Researcher: A binder that lies across a beta sheet has to cover exposed greasy side chains while accommodating the charged and polar groups around them. That is the problem posed by this bacterial Cupin 2 conserved barrel domain protein.

The target sequence is: MQIFHGREKSAKSESRGPTFTGQVWADPVMPSTGGVMINNVFFTPGARTFWHAHAQGQILQVTAGKGWICVAGQQAQPIRAGDTVWIPADERHWHGAAADSYLIHTAISLGKTDWQDEVVEADYAGATA

The starting minibinder is: MKFPFLETLSPEQRKLAKQVAKTARDLGLPDEEKRILADFVYYKIFPGAGGFTFEEFLDYVRQ

The predicted pose of the binder on its target:
């Protein structure tokens, strides 16, 4: 049994860059432990992840704002404060803030993450139209 | 300078603070939602804020 206490005064959140578009910040809650990783994530308007998949799935719990979840080959679906998203194992997707809002969610990632291609502006605009 | 705490921030933190205030203004967020956004950034994103208070940051976001 391990306890991961809330952020200490000296702890730092991280700006996410290599696999995100726009300004995204993560507050680490739990580092990978038994294949599970937990972050609180802040997206500024229009910011989003690259395409990715998690070997055993992912849970998003939306805390504030509104945004989008998009599975490969489908139109993006809106998500907002209070929503919970279950993403099955190996399902290729992206998520992020709406163009006209910010988004804050907890992400619980299960297993290895497979980061893929950037969601370029044209694809973001087309999927969220 | 109206908000001297900005000079205590790193360039990356200052950029974030400015983006948060701009987001709140551009979206026309109600005061309550400005507080929710400021609270998350102040307590969850900024490293242990020792040089300024939440109310100072909230005032900046509410401008």
């Amino acid at each position: 049994m391990q306890i991961f206490h809330g952020r200490e005064k000296s702890a730092k959140s991280e700006s996410r860059g290599p696999t995100f578009t726009g300004q995204v910040w993560a507050d680490p809650v739990m580092p990978s432990t038994g294949g599970v990783m937990i972050n609180n994530v802040f997206f500024t308007p229009g910011a989003r992840t690259f395409w990715h998949a998690h070997a055993q799935g992912q849970i998003l719990q939306v805390t504030a704002g509104k945004g989008w979840i998009c599975v490969a080959g489908q139109q993006a679906q809106p998500i907002r404060a209070g929503d919970t998203v279950w993403i099955p194992a190996d399902e290729r997707h992206w998520h992020g803030a709406a163009a006209d809002s910010y988004l804050i969610h907890t992400a619980i990632s299960l297993g290895k993450t497979d980061w893929q291609d950037e969601v370029v502006e044209a694809d973001y605009a087309g999927a969220t139209a | 300078m109206k908000f001297p705490f900005l000079e205590t921030l790193s360039p990356e933190q200052r950029k974030l603070a400015k983006q948060v205030a701009k987001t709140a203004r551009d979206l026309g967020l109600p005061d309550e939602e400005k507080r929710i956004l400021a609270d998350f950034v102040y307590y969850k994103i900024f490293p242990g804020a020792g040089g300024f208070t939440f109310e100072e940051f909230l005032d900046y976001v509410r401008q």

How do they meet?

Modeller: Every structure and binding outcome here is a prediction, with no experimental measurement behind it. From binder helix 2, L16 rests on target W25, T23 on Y102, and L27 on D100 and S101. From helix 3, F40 covers target N40, F42 and I104. This design is our first baseline.

Researcher: Were the binder to carry V20R, how would it fare?

Modeller: Likely worse than the baseline. V20, in helix 2, only grazes target F42, and with arginine no reliable bound arrangement emerges. A long, charged side chain may be hard to fit beside that aromatic ring.

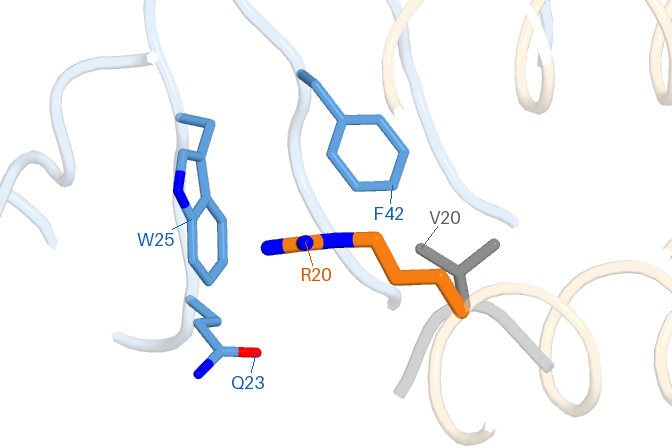
V20R near target Q23, W25 and F42, with the old side chain gray, the new one orange and target residues blue. Dashes in these pictures mark polar contacts in a single prediction; a bond that most other predictions lack is treated as absent in the text.

Researcher: Would the E33W mutant be expected to bind better or worse?

Modeller: Far worse, by prediction. E33, in helix 3, has no persistent target contact in this design, so lost contacts don't explain it. The mutant has no convincing placement, perhaps because the indole is too bulky.

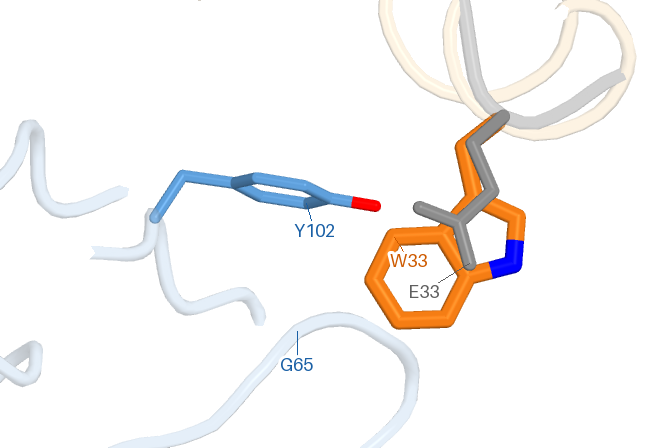
E33W laid onto the earlier design's pose, with target G65 and Y102.

Researcher: Is L27H predicted to be a stronger binder?

Modeller: No, it is expected to bind about as well, so leucine stays. L27 leans against the target loop at D100 and S101. Histidine adds a hydrogen bond to the D100 backbone but loses S101, apparently an even trade.

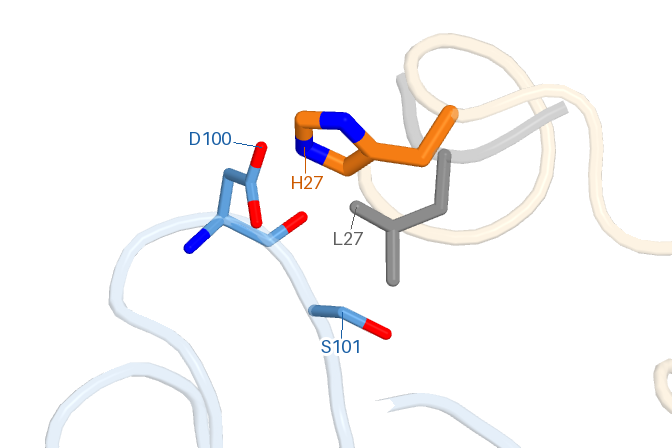
L27H beside target D100 and S101, with the old binder laid onto the new pose.

Researcher: How would the binder fare with L27Q?

Modeller: Likely far better, and this becomes the baseline. Glutamine keeps both of leucine's packing contacts and hydrogen-bonds to target K66 and to the side chain and backbone of D100. Its amide both donates and accepts, which plausibly suits a site holding opposite charges. Elsewhere, binder D39 gains a salt bridge to target R7, and binder F40 reaches target S13.

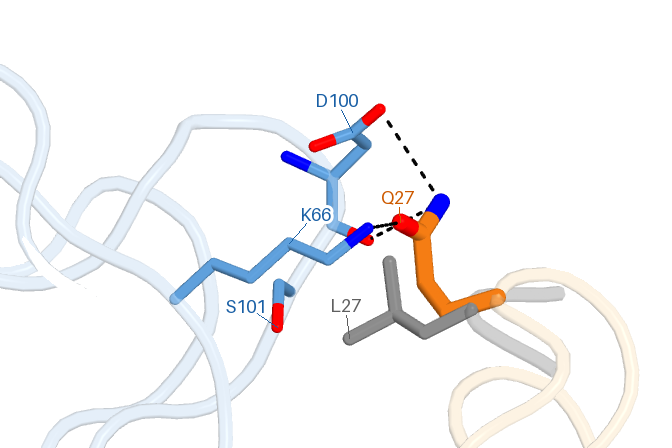
L27Q beside target K66, D100 and S101, with the old binder laid onto the new pose.

Researcher: Would E33Q make predicted binding better or worse?

Modeller: Far worse. In this baseline, E33 sits against target A64 and A81 and hydrogen-bonds to the G65 backbone. Glutamine retains only the hydrogen bond. Further off, binder D39 switches its salt bridge from target R7 to K9, binder K44 comes near the like-charged R7, and binder F40 loses target N40. Removing the charge may shift the whole helix.

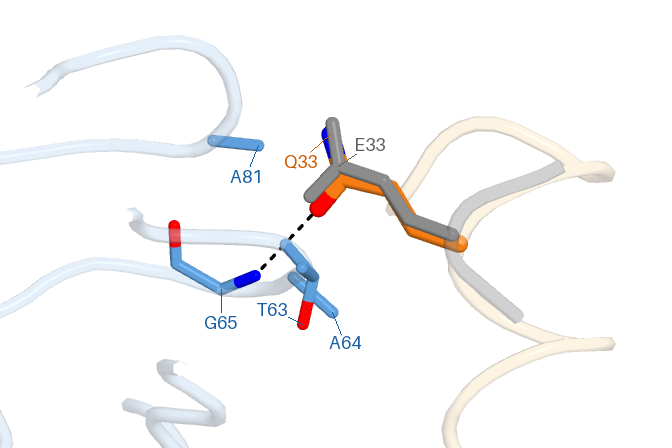
E33Q with target T63, A64, G65 and A81.

Researcher: Is the L29F mutant modelled as a stronger binder?

Modeller: Yes, it is predicted to be stronger, and the mutation joins L27Q in the baseline. L29, in a binder loop, only brushes target G65, whereas phenylalanine settles against it. Glycine leaves its backbone exposed, probably a good surface for a flat ring. The gain comes despite binder Q27 losing a hydrogen bond to target D100 and binder T23 leaving target S101.

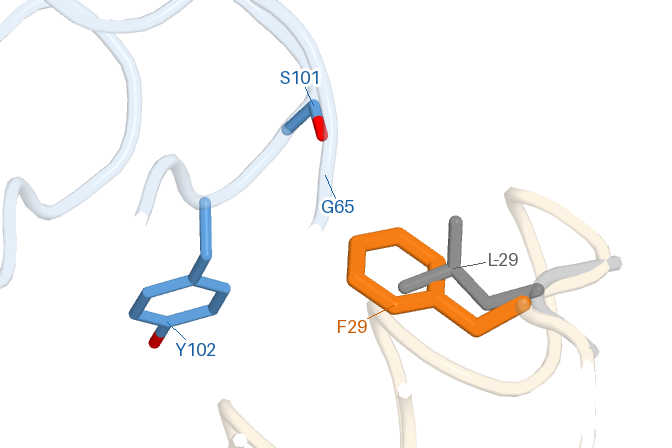
L29F with target G65, S101 and Y102.

Researcher: Were it to carry K44T, how would it compare?

Modeller: Likely far worse. K44, in helix 3, forms a salt bridge with target D27 and hydrogen-bonds to the backbones of target G6 and A11. Threonine loses these, though it bonds to target R7 and keeps the main-chain bonds to S13. Binder L16 also leaves target W25. I infer that reach and positive charge matter here.

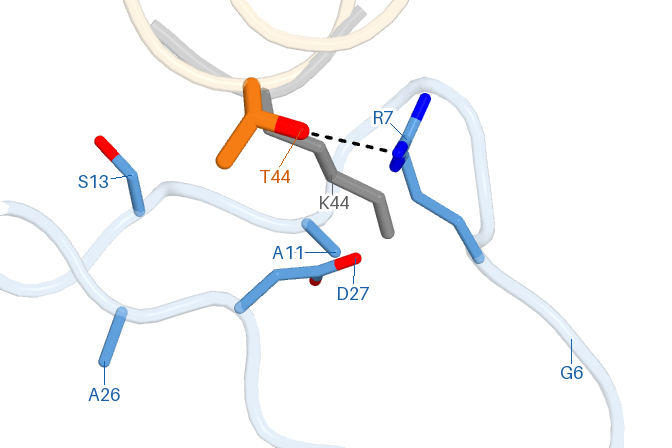
K44T with target G6, R7, A11, S13 and D27.

Researcher: Would K44R be expected to bind better or worse than the baseline?

Modeller: Worse, in the prediction. Arginine preserves the salt bridge to target D27 and exchanges the G6 backbone bond for one to E8. But it sits close to the positive target R7, and binder L16 again loses target W25. Either could account for the drop.

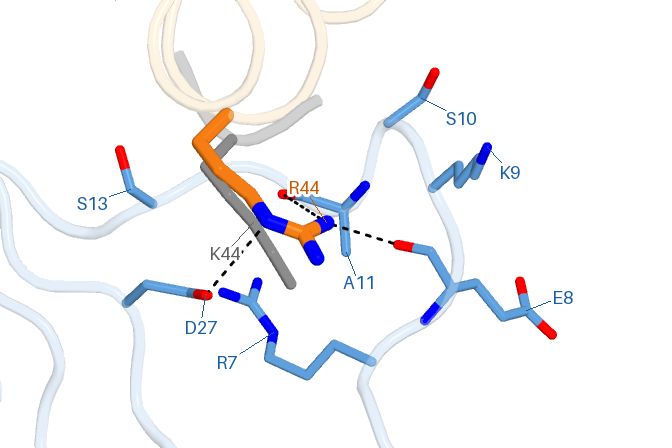
K44R with target R7, E8, A11, S13 and D27.

Researcher: Does D39K give a stronger predicted binder?

Modeller: No, a weaker one is expected. D39, in helix 3, pairs with target R7, while lysine finds no lasting partner. Losing that salt bridge is the simplest explanation.

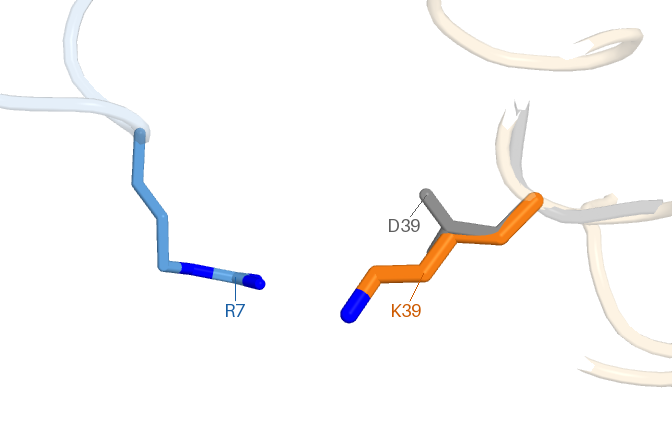
D39K with target R7.

Researcher: How would a binder carrying L37A do?

Modeller: Likely better, and the baseline is now L27Q/L29F/L37A. L37, in helix 3, touches target F42, Y102 and I104; alanine reaches only Y102. Meanwhile binder Q19, T23 and Q27 gain packing against target P45, S101 and K66, respectively, although Q27 gives up packing on target D100, and F40 on target S13 and W25. The smaller side chain may let helix 2 seat more comfortably.

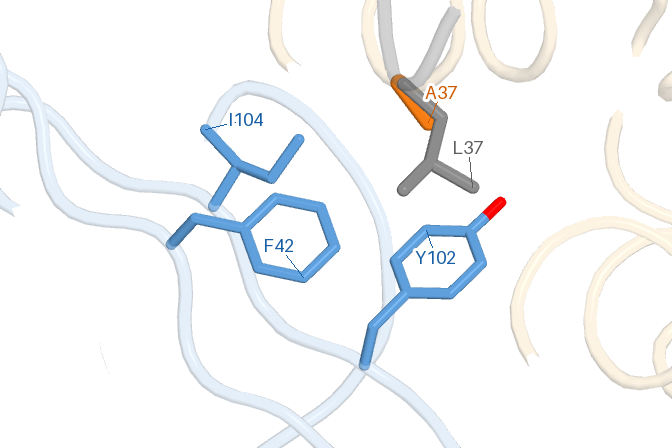
L37A with target F42, Y102 and I104.

Researcher: Would A37N improve or worsen computed binding?

Modeller: It is predicted to be far worse. Where alanine simply touches target Y102, asparagine adds a hydrogen bond to it and reaches I104. Yet binder V20 loses target Y102, and binder F40 loses target V41. Burying an amide among these hydrophobic groups probably costs more than the bond repays.

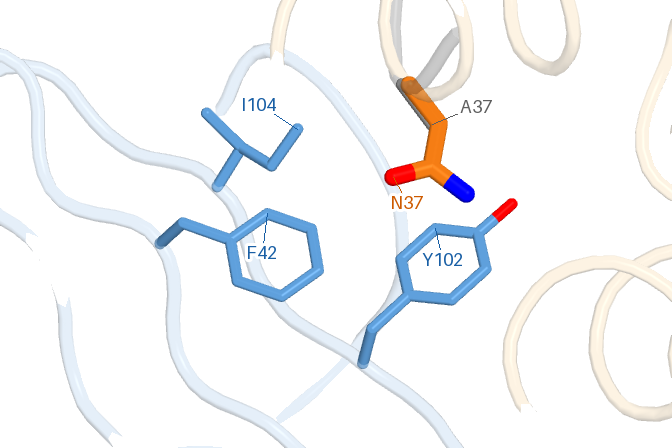
A37N with target F42, Y102 and I104.

Researcher: On this baseline, is V20R expected to be stronger?

Modeller: No, it is predicted to be far weaker. V20 now rests on target Y102, and arginine again leaves the binder without a credible docking position. That fits a snug, nonpolar space.

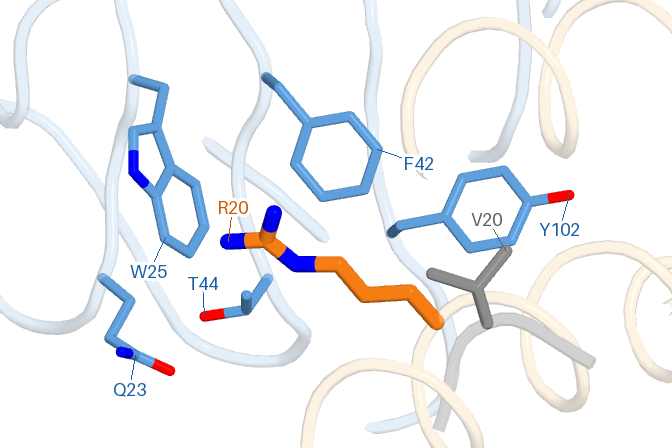
V20R laid onto the earlier design's pose, with target W25, F42 and Y102.

Researcher: Were the binder to carry Q19E, how would it fare?

Modeller: Likely on par with the baseline, so glutamine stays. Both side chains lie against target P45 from helix 2, a contact that seems indifferent to the added charge.

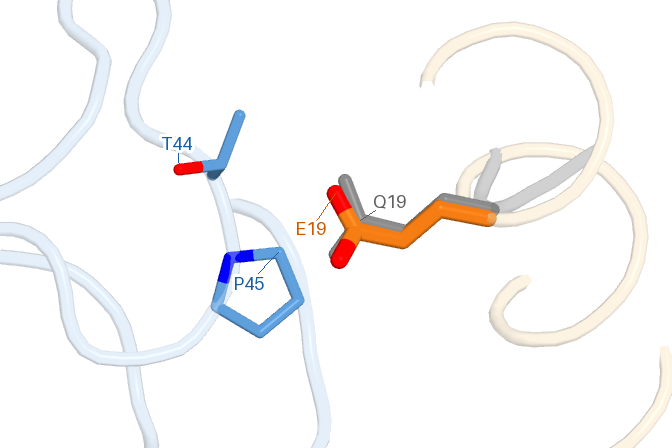
Q19E with target T44 and P45.

Researcher: Would the E33Y mutant be predicted to bind better or worse?

Modeller: Far worse. Tyrosine still touches target A81 but loses glutamate's contact with A64 and its hydrogen bond to the G65 backbone. A large ring apparently cannot reproduce the carboxylate's fit.

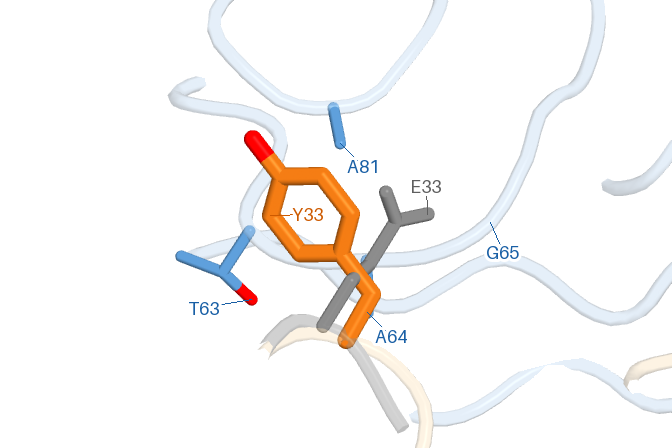
E33Y with target T63, A64, G65 and A81.

Researcher: With A37 in place, is K44R a stronger binder in the model?

Modeller: No, it is expected to bind about as well, and lysine stays. Both residues hold target S13 and D27. Arginine adds bonds to the target R7 and E8 backbones, perhaps offset by repulsion from R7. Its earlier penalty seems to depend on the surrounding design.

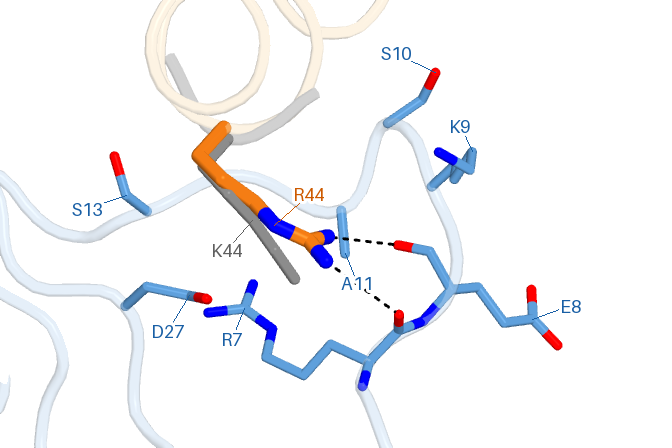
K44R with target R7, E8, S13 and D27.

Researcher: How would it fare with Y60F?

Modeller: Likely level with the baseline, which keeps tyrosine. Neither residue at this helix 4 position makes sustained contact with the target. Binder P47 slips off target K12 at no apparent cost.

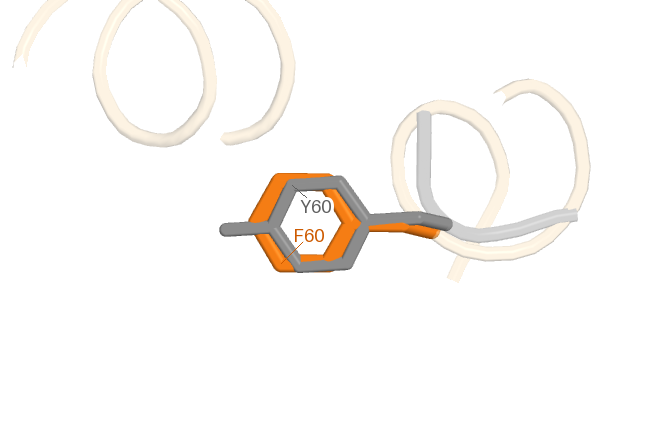
Y60F, with no target residue close enough to be drawn.

Researcher: Would the V20E mutant be expected to bind better or worse?

Modeller: Far worse, by prediction. Valine's contact with target Y102 gives way to a complex with no dependable arrangement. Since both charges fare badly here, the position probably needs something compact and nonpolar.

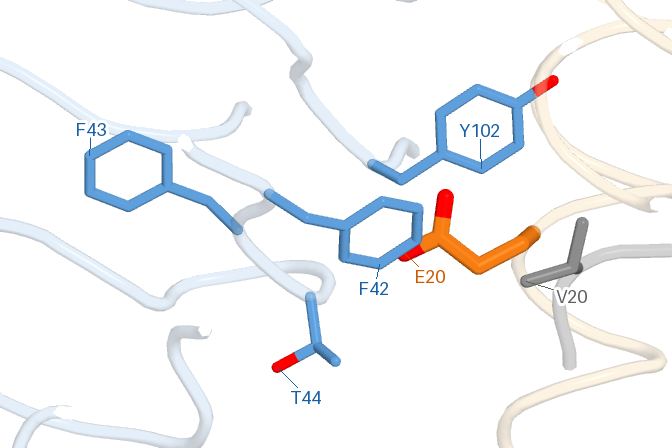
V20E laid onto the earlier design's pose, with target F42, F43, T44 and Y102.

Researcher: Is Q27D a stronger predicted binder?

Modeller: No, it is expected to be weaker, so glutamine stays. Aspartate makes a salt bridge to target K66, but forfeits glutamine's hydrogen bonds to target D100 and its contact with S101. It also puts a negative charge beside D100, so it probably satisfies one neighbour while repelling the other.

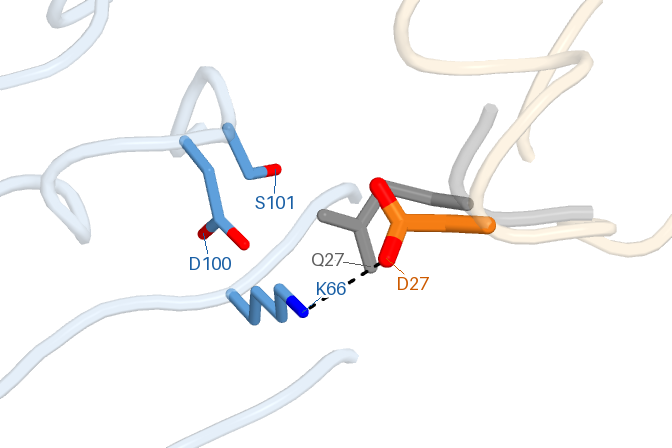
Q27D with target K66, D100 and S101.

Researcher: Which design comes out best overall?

Modeller: L27Q/L29F/L37A, predicted to bind far better than the start.

Its sequence is: MKFPFLETLSPEQRKLAKQVAKTARDQGFPDEEKRIAADFVYYKIFPGAGGFTFEEFLDYVRQ

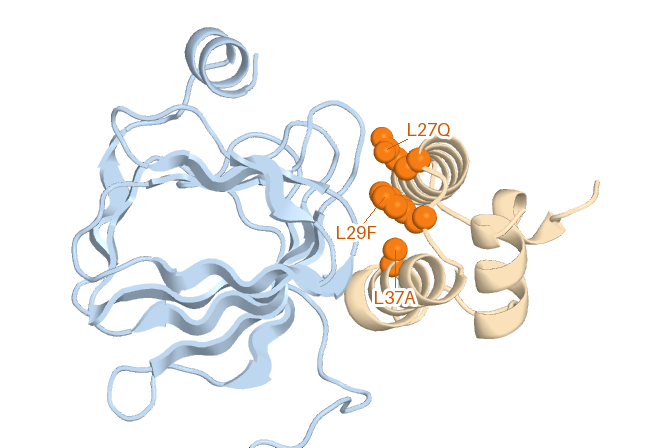
The whole final complex, target pale blue and binder pale orange, with side chains that differ from the start as orange spheres.

Researcher: What does this target want from a binder?

Modeller: The predictions favor compact, nonpolar residues at binder positions 20 and 37, facing target Y102. Binder F40, V41 and I45 cover the neighbouring target F42, though no mutant tests them. Around that core, the preferred residues are glutamine at 27 to span target K66 and D100, phenylalanine at 29 over target G65, and glutamate at 33 to bond with the G65 backbone. Aspartate at 39 pairs with target R7, and a long, positive side chain at 44, most consistently lysine, pairs with target D27. The predictions argue against charge at 20, aspartate at 27, an amide or aromatic ring at 33, leucine or asparagine at 37, charge reversal at 39, and a short, neutral residue at 44.